Swaps in a minibinder against ribosomal protein bL9

The surface covered on the target, large ribosomal subunit protein bL9 from candidate-phyla bacteria, had two parts: a helix bearing a tyrosine and a phenylalanine, and an acidic stretch beside a tryptophan on a strand. The binder, a 75-residue helical miniprotein, lay across them mainly with its first two helices.

Target sequence: MKVVLQDRVANLGIAGDIVIVKDGYARNFLIPQGLAKFADQAALNEAEALRAKAEKAEVERLAKMEEQLKAVEGKSFTIERKADDNGSLFGSVSAKDVLDRINEGGSTFTEADLSWEAKKEVGEYEATLWLDSERNAKITINITEETE

Starting binder: SNEYLEVIAKRQLEQVFEYLEKDPDIELFKILFKDLFEQALDMIEDKKERKVYRKLYKKYKKKYLKKLKKIKKKQ

The two are predicted to dock like this:
């Protein structure tokens, strides 16, 4: 199905973009949510103006995200957890746990932006925050035994 | 990279999950998941990357389906 985006959609495009998508995705999600319109002549006529406005907003959004990446690049974050005598955690440190710790500084990353496999042991680990295929930040996550 | 392929899959599924968690619909999730997978796969030309993406997508399908079922039970 050919549609005109009405808003930014992850991995698909920005408002005013004309894209081909699977019928179920369009009919069951994009169109009912107002994220896209079927690409009839009326929608196509408005697409260029919509895209011009969205391109300006996208430049600003990317600049803000890149600023956040730069602010965290190379930084180290500590997460304290209860562990046994062997350094094994009683639970795990999930991507959500890591994300929440990173965002305490005011950043707006989402779980999807983070490359992290849940860890079950104390240690020093690397995580990656992604903006796009070319831009990312490497950070260190220190999982340490909780002190009383 | 394989790490960024995972980010692509997660971002797309996160958006759909956030919509569905408000009023969970397991059958709708299955439809959207299939269509999103096929659409993303059509965009990946490299055979090795397609295999990696299939594995990643199955992983996140299972994860989000579990989460959605838990939310539905609580309603």
């Amino acid at each position: 199905m050919k549609v005109v985006l009405q808003d930014r959609v992850a991995n698909l495009g920005i408002a005013g973009d004309i894209v081909i998508v699977k019928d179920g995705y369009a009919r069951n999600f994009l169109i009912p949510q107002g994220l896209a319109k079927f690409a009839d002549q009326a929608a196509l006529n408005e697409a260029e103006a919509l895209r011009a406005k969205a391109e300006k907003a996208e430049v600003e959004r990317l600049a803000k995200m890149e600023e956040q990446l730069k602010a965290v690049e190379g930084k180290s974050f500590t997460i304290e957890r209860k562990a046994d005598d062997n350094g094994s955690l009683f639970g795990s440190v999930s991507a959500k746990d890591v994300l929440d710790r990173i965002n305490e500084g005011g950043s707006t990353f989402t779980e999807a932006d983070l490359s992290w496999e849940a860890k079950k042991e104390v240690g020093e680990y690397e995580a990656t925050l992604w903006l796009d295929s070319e831009r990312n930040a490497k950070i260190t996550i220190n999982i340490t035994e909780e002190t009383e | 990279s394989n790490e960024y392929l995972e980010v692509i899959a997660k971002r797309q599924l996160e958006q759909v999950f956030e919509y569905l968690e408000k009023d969970p619909d397991i059958e709708l999730f299955k439809i959207l998941f299939k269509d999103l997978f096929e659409q993303a796969l059509d965009m990946i030309e490299d055979k090795k990357e397609r295999k990696v993406y299939r594995k990643l997508y199955k992983k996140y399908k299972k994860k989000y389906l579990k989460k959605l079922k838990k939310i539905k039970k609580k309603q």

All structures and outcomes here were computed by a structure prediction model, and real binding may differ. Each round made swaps in the binder and was compared with the reference, the best design so far, initially the starting one.

Round 1 swapped Val7 to Glu and Glu14 to Arg in the first helix. Val7 had rested on target Trp130, and Glu14 had hydrogen-bonded to target Thr110. Predicted affinity fell sharply. Neither new residue held a steady contact, and binder Lys10 and Arg11 came away from target Ala112. Either swap could have loosened this stretch.

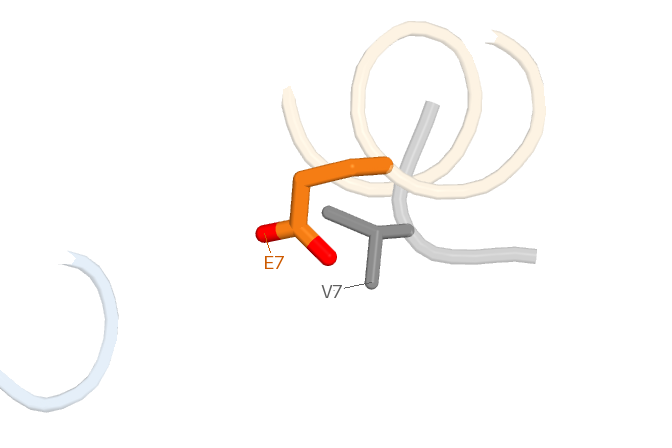
Val7 to Glu, with the old side chain overlaid in gray, the new one in orange, and no target residue (otherwise blue) near enough to draw. The close-ups each come from a single predicted structure, whose polar contacts are dashed; only those that persist from model to model count as bonds in the text.

Round 2 changed Lys10 to Asn and Lys59 to Glu. The former had bonded to the target backbone at Glu111 and Leu114; the latter, in the third helix, had formed a salt bridge with target Glu117. Predicted affinity was about the same. Asn10 still touched target Ala112, but those polar links vanished, suggesting they were dispensable.

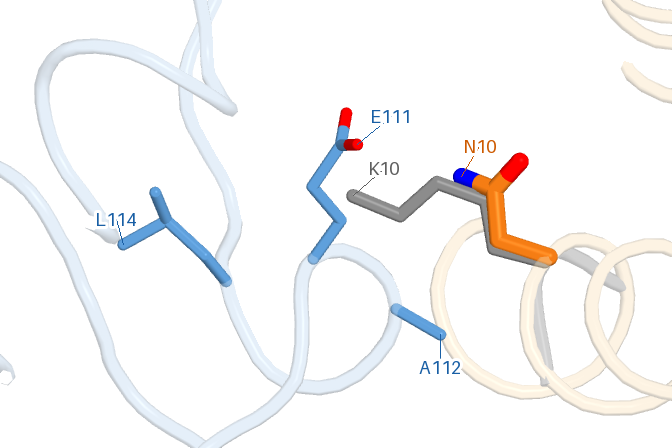
Lys10 to Asn beside target Glu111, Ala112 and Leu114.

Round 3 took Gln12 to Leu and Gln39 to Lys. Gln12 had grazed target Asn11, while Gln39, in the second helix, had lain against target Val21 and Tyr25 and bonded to the Lys22 backbone. This was a far poorer predicted binder. Leu12 settled on target Asn11, and Lys39 traded the old contacts for target Leu12. A charge may be unwelcome in that nonpolar patch, though neither swap was isolated.

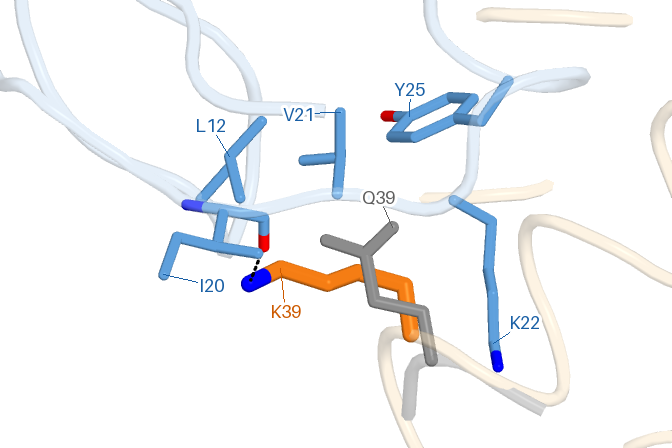
Gln39 to Lys among target Leu12, Val21, Lys22 and Tyr25.

Round 4 paired Arg11 to Glu with Lys63 to Gln. Arg11 had formed a salt bridge with target Asp113 and bonded to the backbone of target Trp130 and Leu131; Lys63 had bridged to target Glu111. Predicted affinity was lower. Those links disappeared, and Glu11 reached target Ala10 and Asn11. Losing positive charge beside an acidic surface probably hurt.

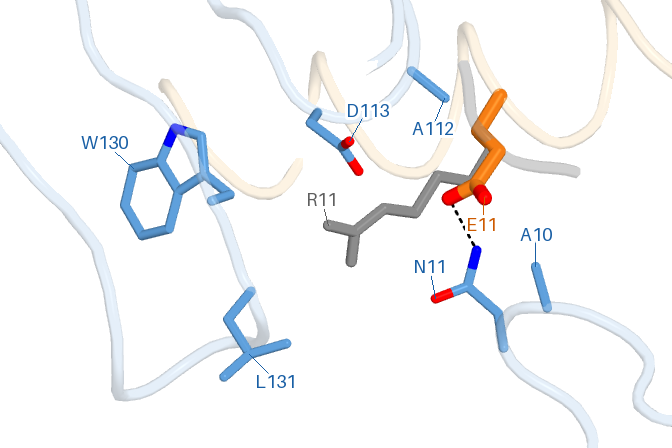
Arg11 to Glu near target Asn11, Asp113, Trp130 and Leu131.

In round 5, Ile8 to Val and Leu32 to Phe altered residues lying on target Asn11 and on target Asn28 and Phe29, respectively. Predicted affinity held level. Both replacements kept those partners while nearby contacts shifted, so position 32 seemed to have room for a ring.

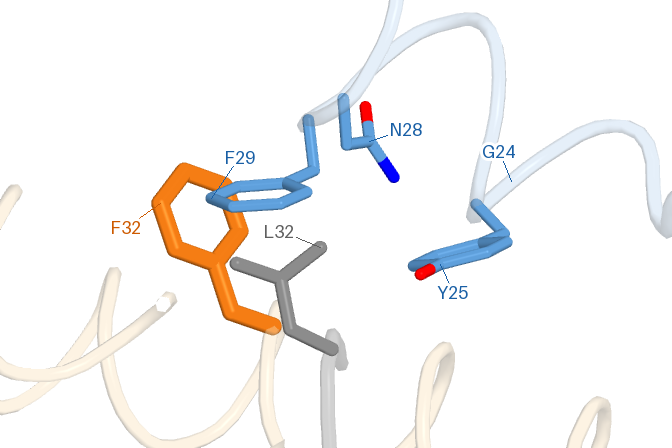
Leu32 to Phe beside target Tyr25, Asn28 and Phe29.

Round 6 swapped Tyr4 to Phe and Glu45 to Lys. Tyr4 had leaned on target Trp130, Asp132 and Ser133, whereas Glu45, in a loop, had no lasting contact. Little changed in predicted affinity. Phe4 kept the same neighbours and Lys45 stayed free, implying that the hydroxyl was unnecessary.

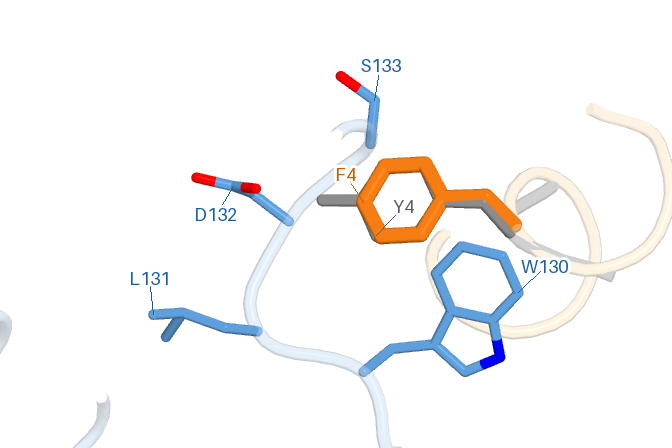
Tyr4 to Phe against target Trp130, Asp132 and Ser133.

Round 7 repeated Tyr4 to Phe alongside Ile8 to Gln. Ile8 had touched target Asn11 and bonded to it through its own backbone. The design was a comparable predicted binder. Both positions retained their contacts, plausibly because a backbone bond needs no particular side chain.

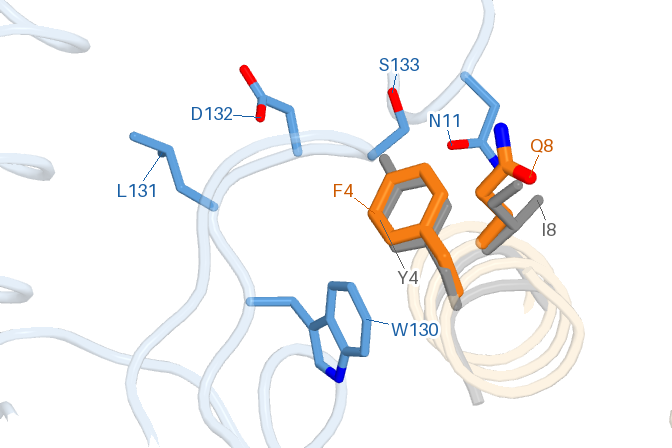
Tyr4 to Phe and Ile8 to Gln, with target Asn11, Trp130 and Asp132.

Round 8 changed Leu36 to Phe and Gln39 to Ser, where both old side chains had met target Tyr25. Predicted affinity fell. Phe36 stayed on that ring, while Ser39 kept its hydrogen bond but no longer reached target Val21 or Tyr25. Serine may have been too short, or phenylalanine too bulky.

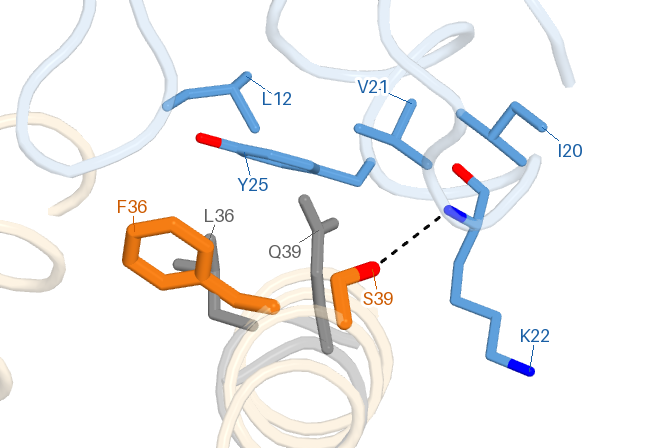
Gln39 to Ser and Leu36 to Phe near target Val21, Lys22 and Tyr25.

Round 9 tried Gln15 to Glu and Gln39 to Met. Gln15 had only brushed the target around Val9 and Ala10; Gln39 had occupied the patch at target Val21 and Tyr25. Predicted affinity rose, and this design replaced the start as the reference. Glu15 met target Val9 and bonded to the Ala10 backbone, Met39 nestled against target Val21, Lys22 and Tyr25, and binder Glu38 took over from Asp42 in bridging to that lysine. A flexible, nonpolar chain probably suited the patch.

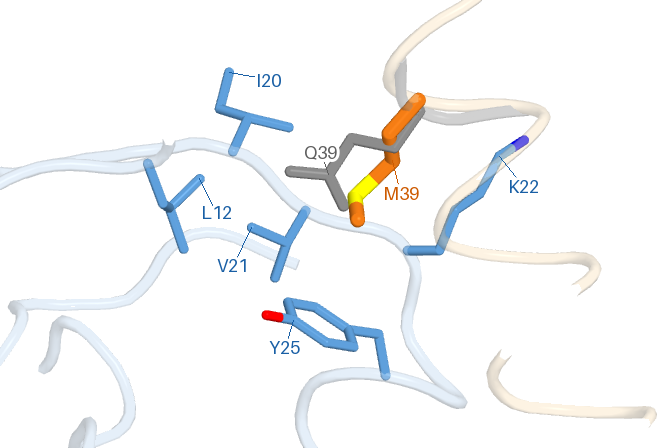
Gln39 to Met among target Val21, Lys22 and Tyr25.

Round 10 took Glu15 to Met and Asp35 to Phe. Both acids had bonded to the target backbone, the first at Ala10 and the second at Gly24 and Tyr25. The result was a poorer predicted binder. The replacements touched the target without those bonds, and binder Glu38 lost its salt bridge. Asp35 may cap exposed amides at the start of the target helix, which phenylalanine cannot do.

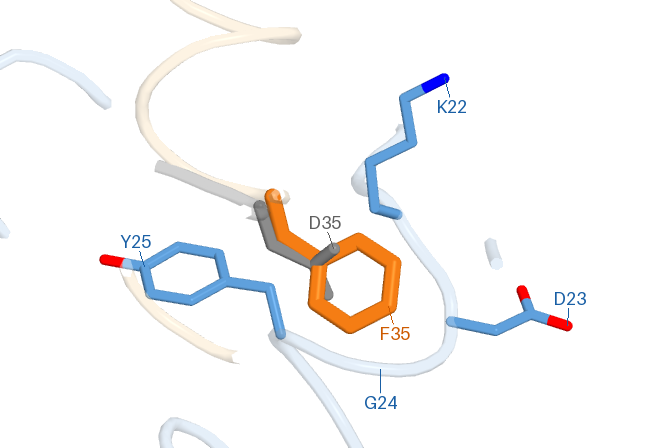
Asp35 to Phe beside target Lys22, Gly24 and Tyr25.

Round 11 swapped Val16 to Ile and Leu28 to Phe, at positions resting on target Phe29 and Asn28, respectively. Predicted affinity came out lower. Both contacts survived, but binder Asp35 lost its bond to target Gly24, perhaps because added bulk shifted the fit.

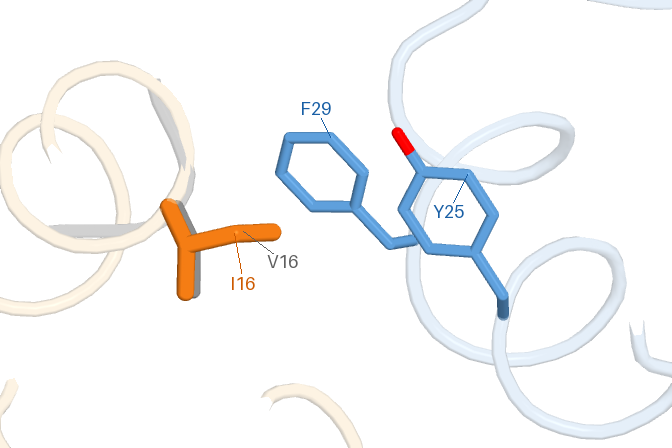
Val16 to Ile next to target Tyr25 and Phe29.

Round 12 combined Ser1 to Asp with Asp35 to Gln. Ser1 had skimmed target Trp130, and Asp35 had bonded to the start of the target helix. Predicted affinity fell. Asp1 had no stable partner and Gln35 kept the aspartate's interactions, so the contacts did not explain the loss.

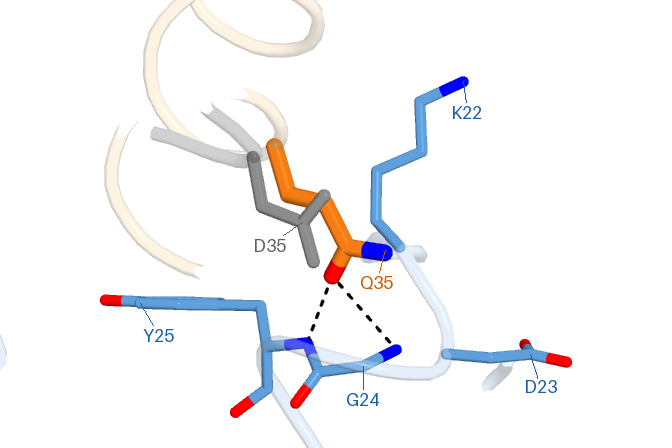
Asp35 to Gln beside target Lys22, Gly24 and Tyr25.

Round 13 changed Val7 to Thr and Val16 to Leu. The valines had sat against target Trp130 and Phe29, respectively. This made a poorer predicted binder. Both ring contacts remained, but binder Asp35 lost its bond to target Gly24, and binder Lys63 its salt bridge. Polarity at position 7 or extra size at 16 could have been responsible.

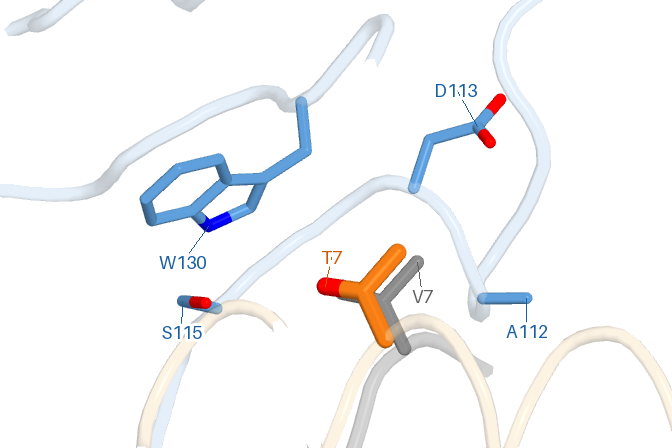
Val7 to Thr near target Asp113 and Trp130.

Round 14 made Tyr4 to Phe, beside target Trp130, and returned Glu15 to Gln, where the acid had bonded to target Ala10. Predicted affinity was essentially unchanged, and the reference stood. Phe4 kept its contacts while Gln15 lost the bond, suggesting that Met39 had supplied most of round 9's gain.

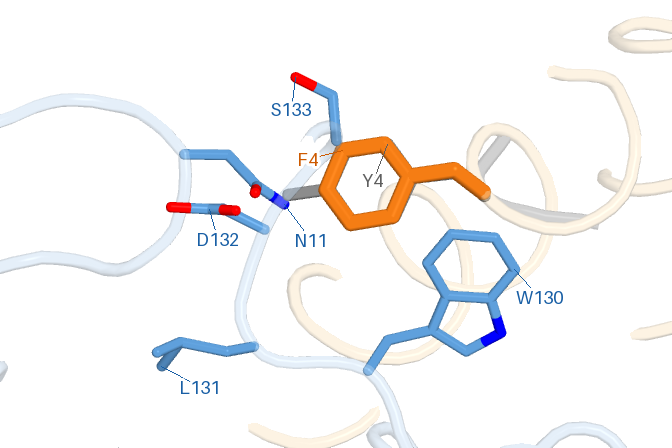
Tyr4 to Phe with target Trp130, Asp132 and Ser133.

Round 15 swapped Leu32 to Glu and Glu38 to Met. Leu32 had lain among target Tyr25, Asn28 and Phe29, and Glu38 had paired with target Lys22. Predicted affinity was much lower. Glu32 remained against the rings, and Met38 scarcely reached the lysine. Burying a charge was probably costly, though the lost salt bridge may have contributed.

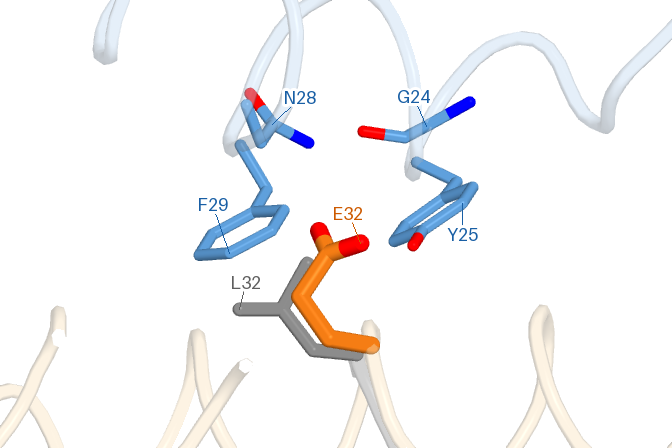
Leu32 to Glu among target Tyr25, Asn28 and Phe29.

Round 16 took Ile8 to Glu and Arg11 to Ile. Ile8 had touched target Asn11, while Arg11 had linked target Asp113, Trp130 and Leu131. Predicted affinity fell. Glu8 kept only its backbone bond, Ile11 touched only target Ala112, and binder Glu14 and Glu15 lost hydrogen bonds. As in round 4, the missing arginine was a likely cause.

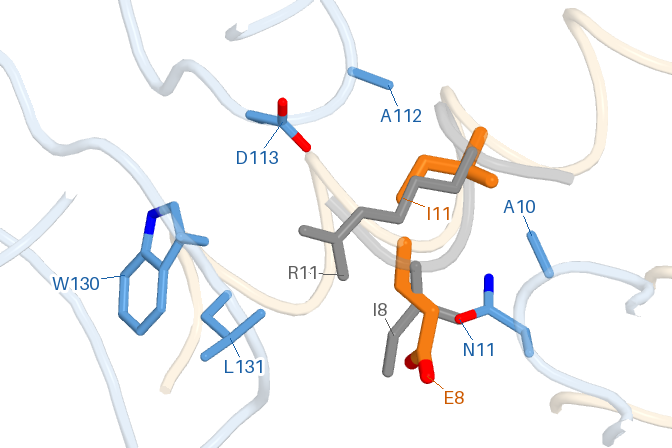
Arg11 to Ile and Ile8 to Glu near target Asn11, Ala112, Asp113 and Trp130.

Round 17 joined Tyr4 to Phe, against target Trp130, with Glu14 to Gln. Glu14 had bonded to target Thr110 and the Ala112 backbone. Predicted affinity hardly moved. Phe4 sat as before and Gln14 kept just the backbone bond, so the threonine link appeared optional.

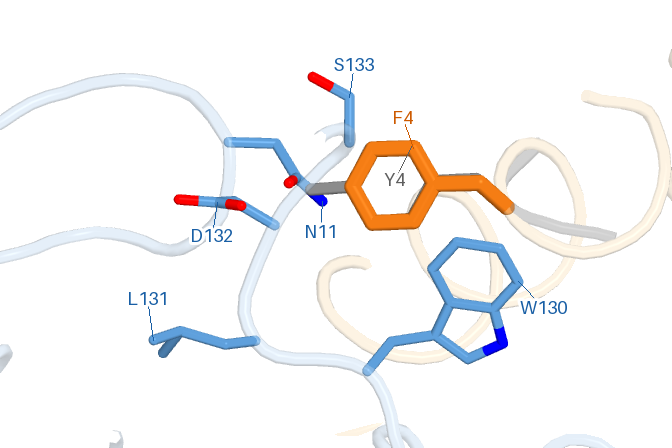
Tyr4 to Phe alongside target Trp130, Asp132 and Ser133.

Round 18 swapped Ile8 to Gln and Gln12 to Pro, where both old residues had leaned on target Asn11. The design was a better predicted binder and became the reference. Gln8 kept the backbone bond, Pro12 fitted against target Ala10 and Asn11, and binder Val7 gained contact with target Asp113. Proline often bends a helix and may have improved the fit here. Gln8 had seemed neutral in round 7, though the proline was never tried alone.

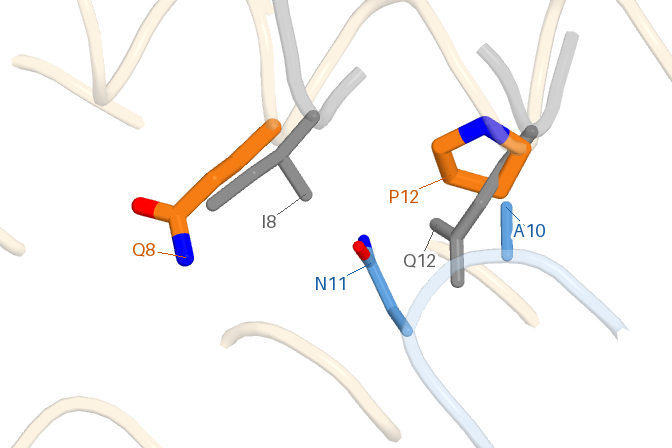
Gln12 to Pro and Ile8 to Gln beside target Ala10 and Asn11.

The round 18 design was the best overall, carrying Gln8, Pro12, Glu15 and Met39. Its predicted affinity was far higher than the start's, and its interface was modelled with confidence.

Final binder: SNEYLEVQAKRPLEEVFEYLEKDPDIELFKILFKDLFEMALDMIEDKKERKVYRKLYKKYKKKYLKKLKKIKKKQ

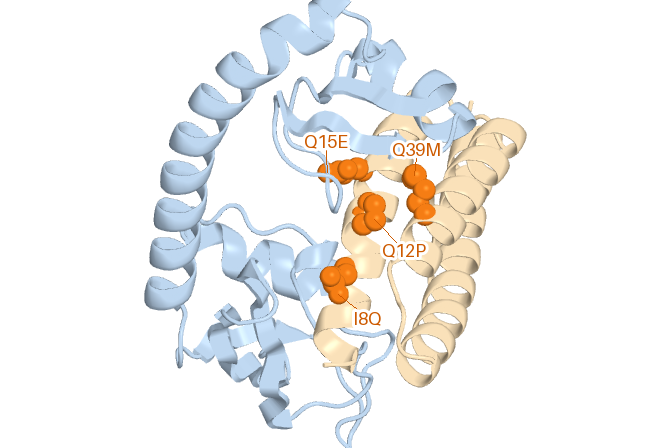
The final complex, with the target pale blue, the binder pale orange and the side chains changed from the start as orange spheres.

Around target Tyr25 and Phe29, the predictions favored nonpolar binder side chains of the appropriate size: methionine at 39, leucine or phenylalanine at 32, valine at 16, and leucines at 28 and 36. At the edge of that patch, they favored binder Asp35 on the target backbone and Glu38 near target Lys22. Around target Trp130 and Asp113, they favored an aromatic ring at binder position 4, valine at 7, arginine at 11, and glutamate or glutamine at 14. Binder Pro12 with Gln8 suited the target's Asn11 loop.

Since swaps came in pairs, the cautions remained inferences. The predictions went against designs that put charge at binder positions 7, 32 or 39, replaced Arg11 or Asp35, reversed the charge at 14, or added bulk at 16, 28 or 36.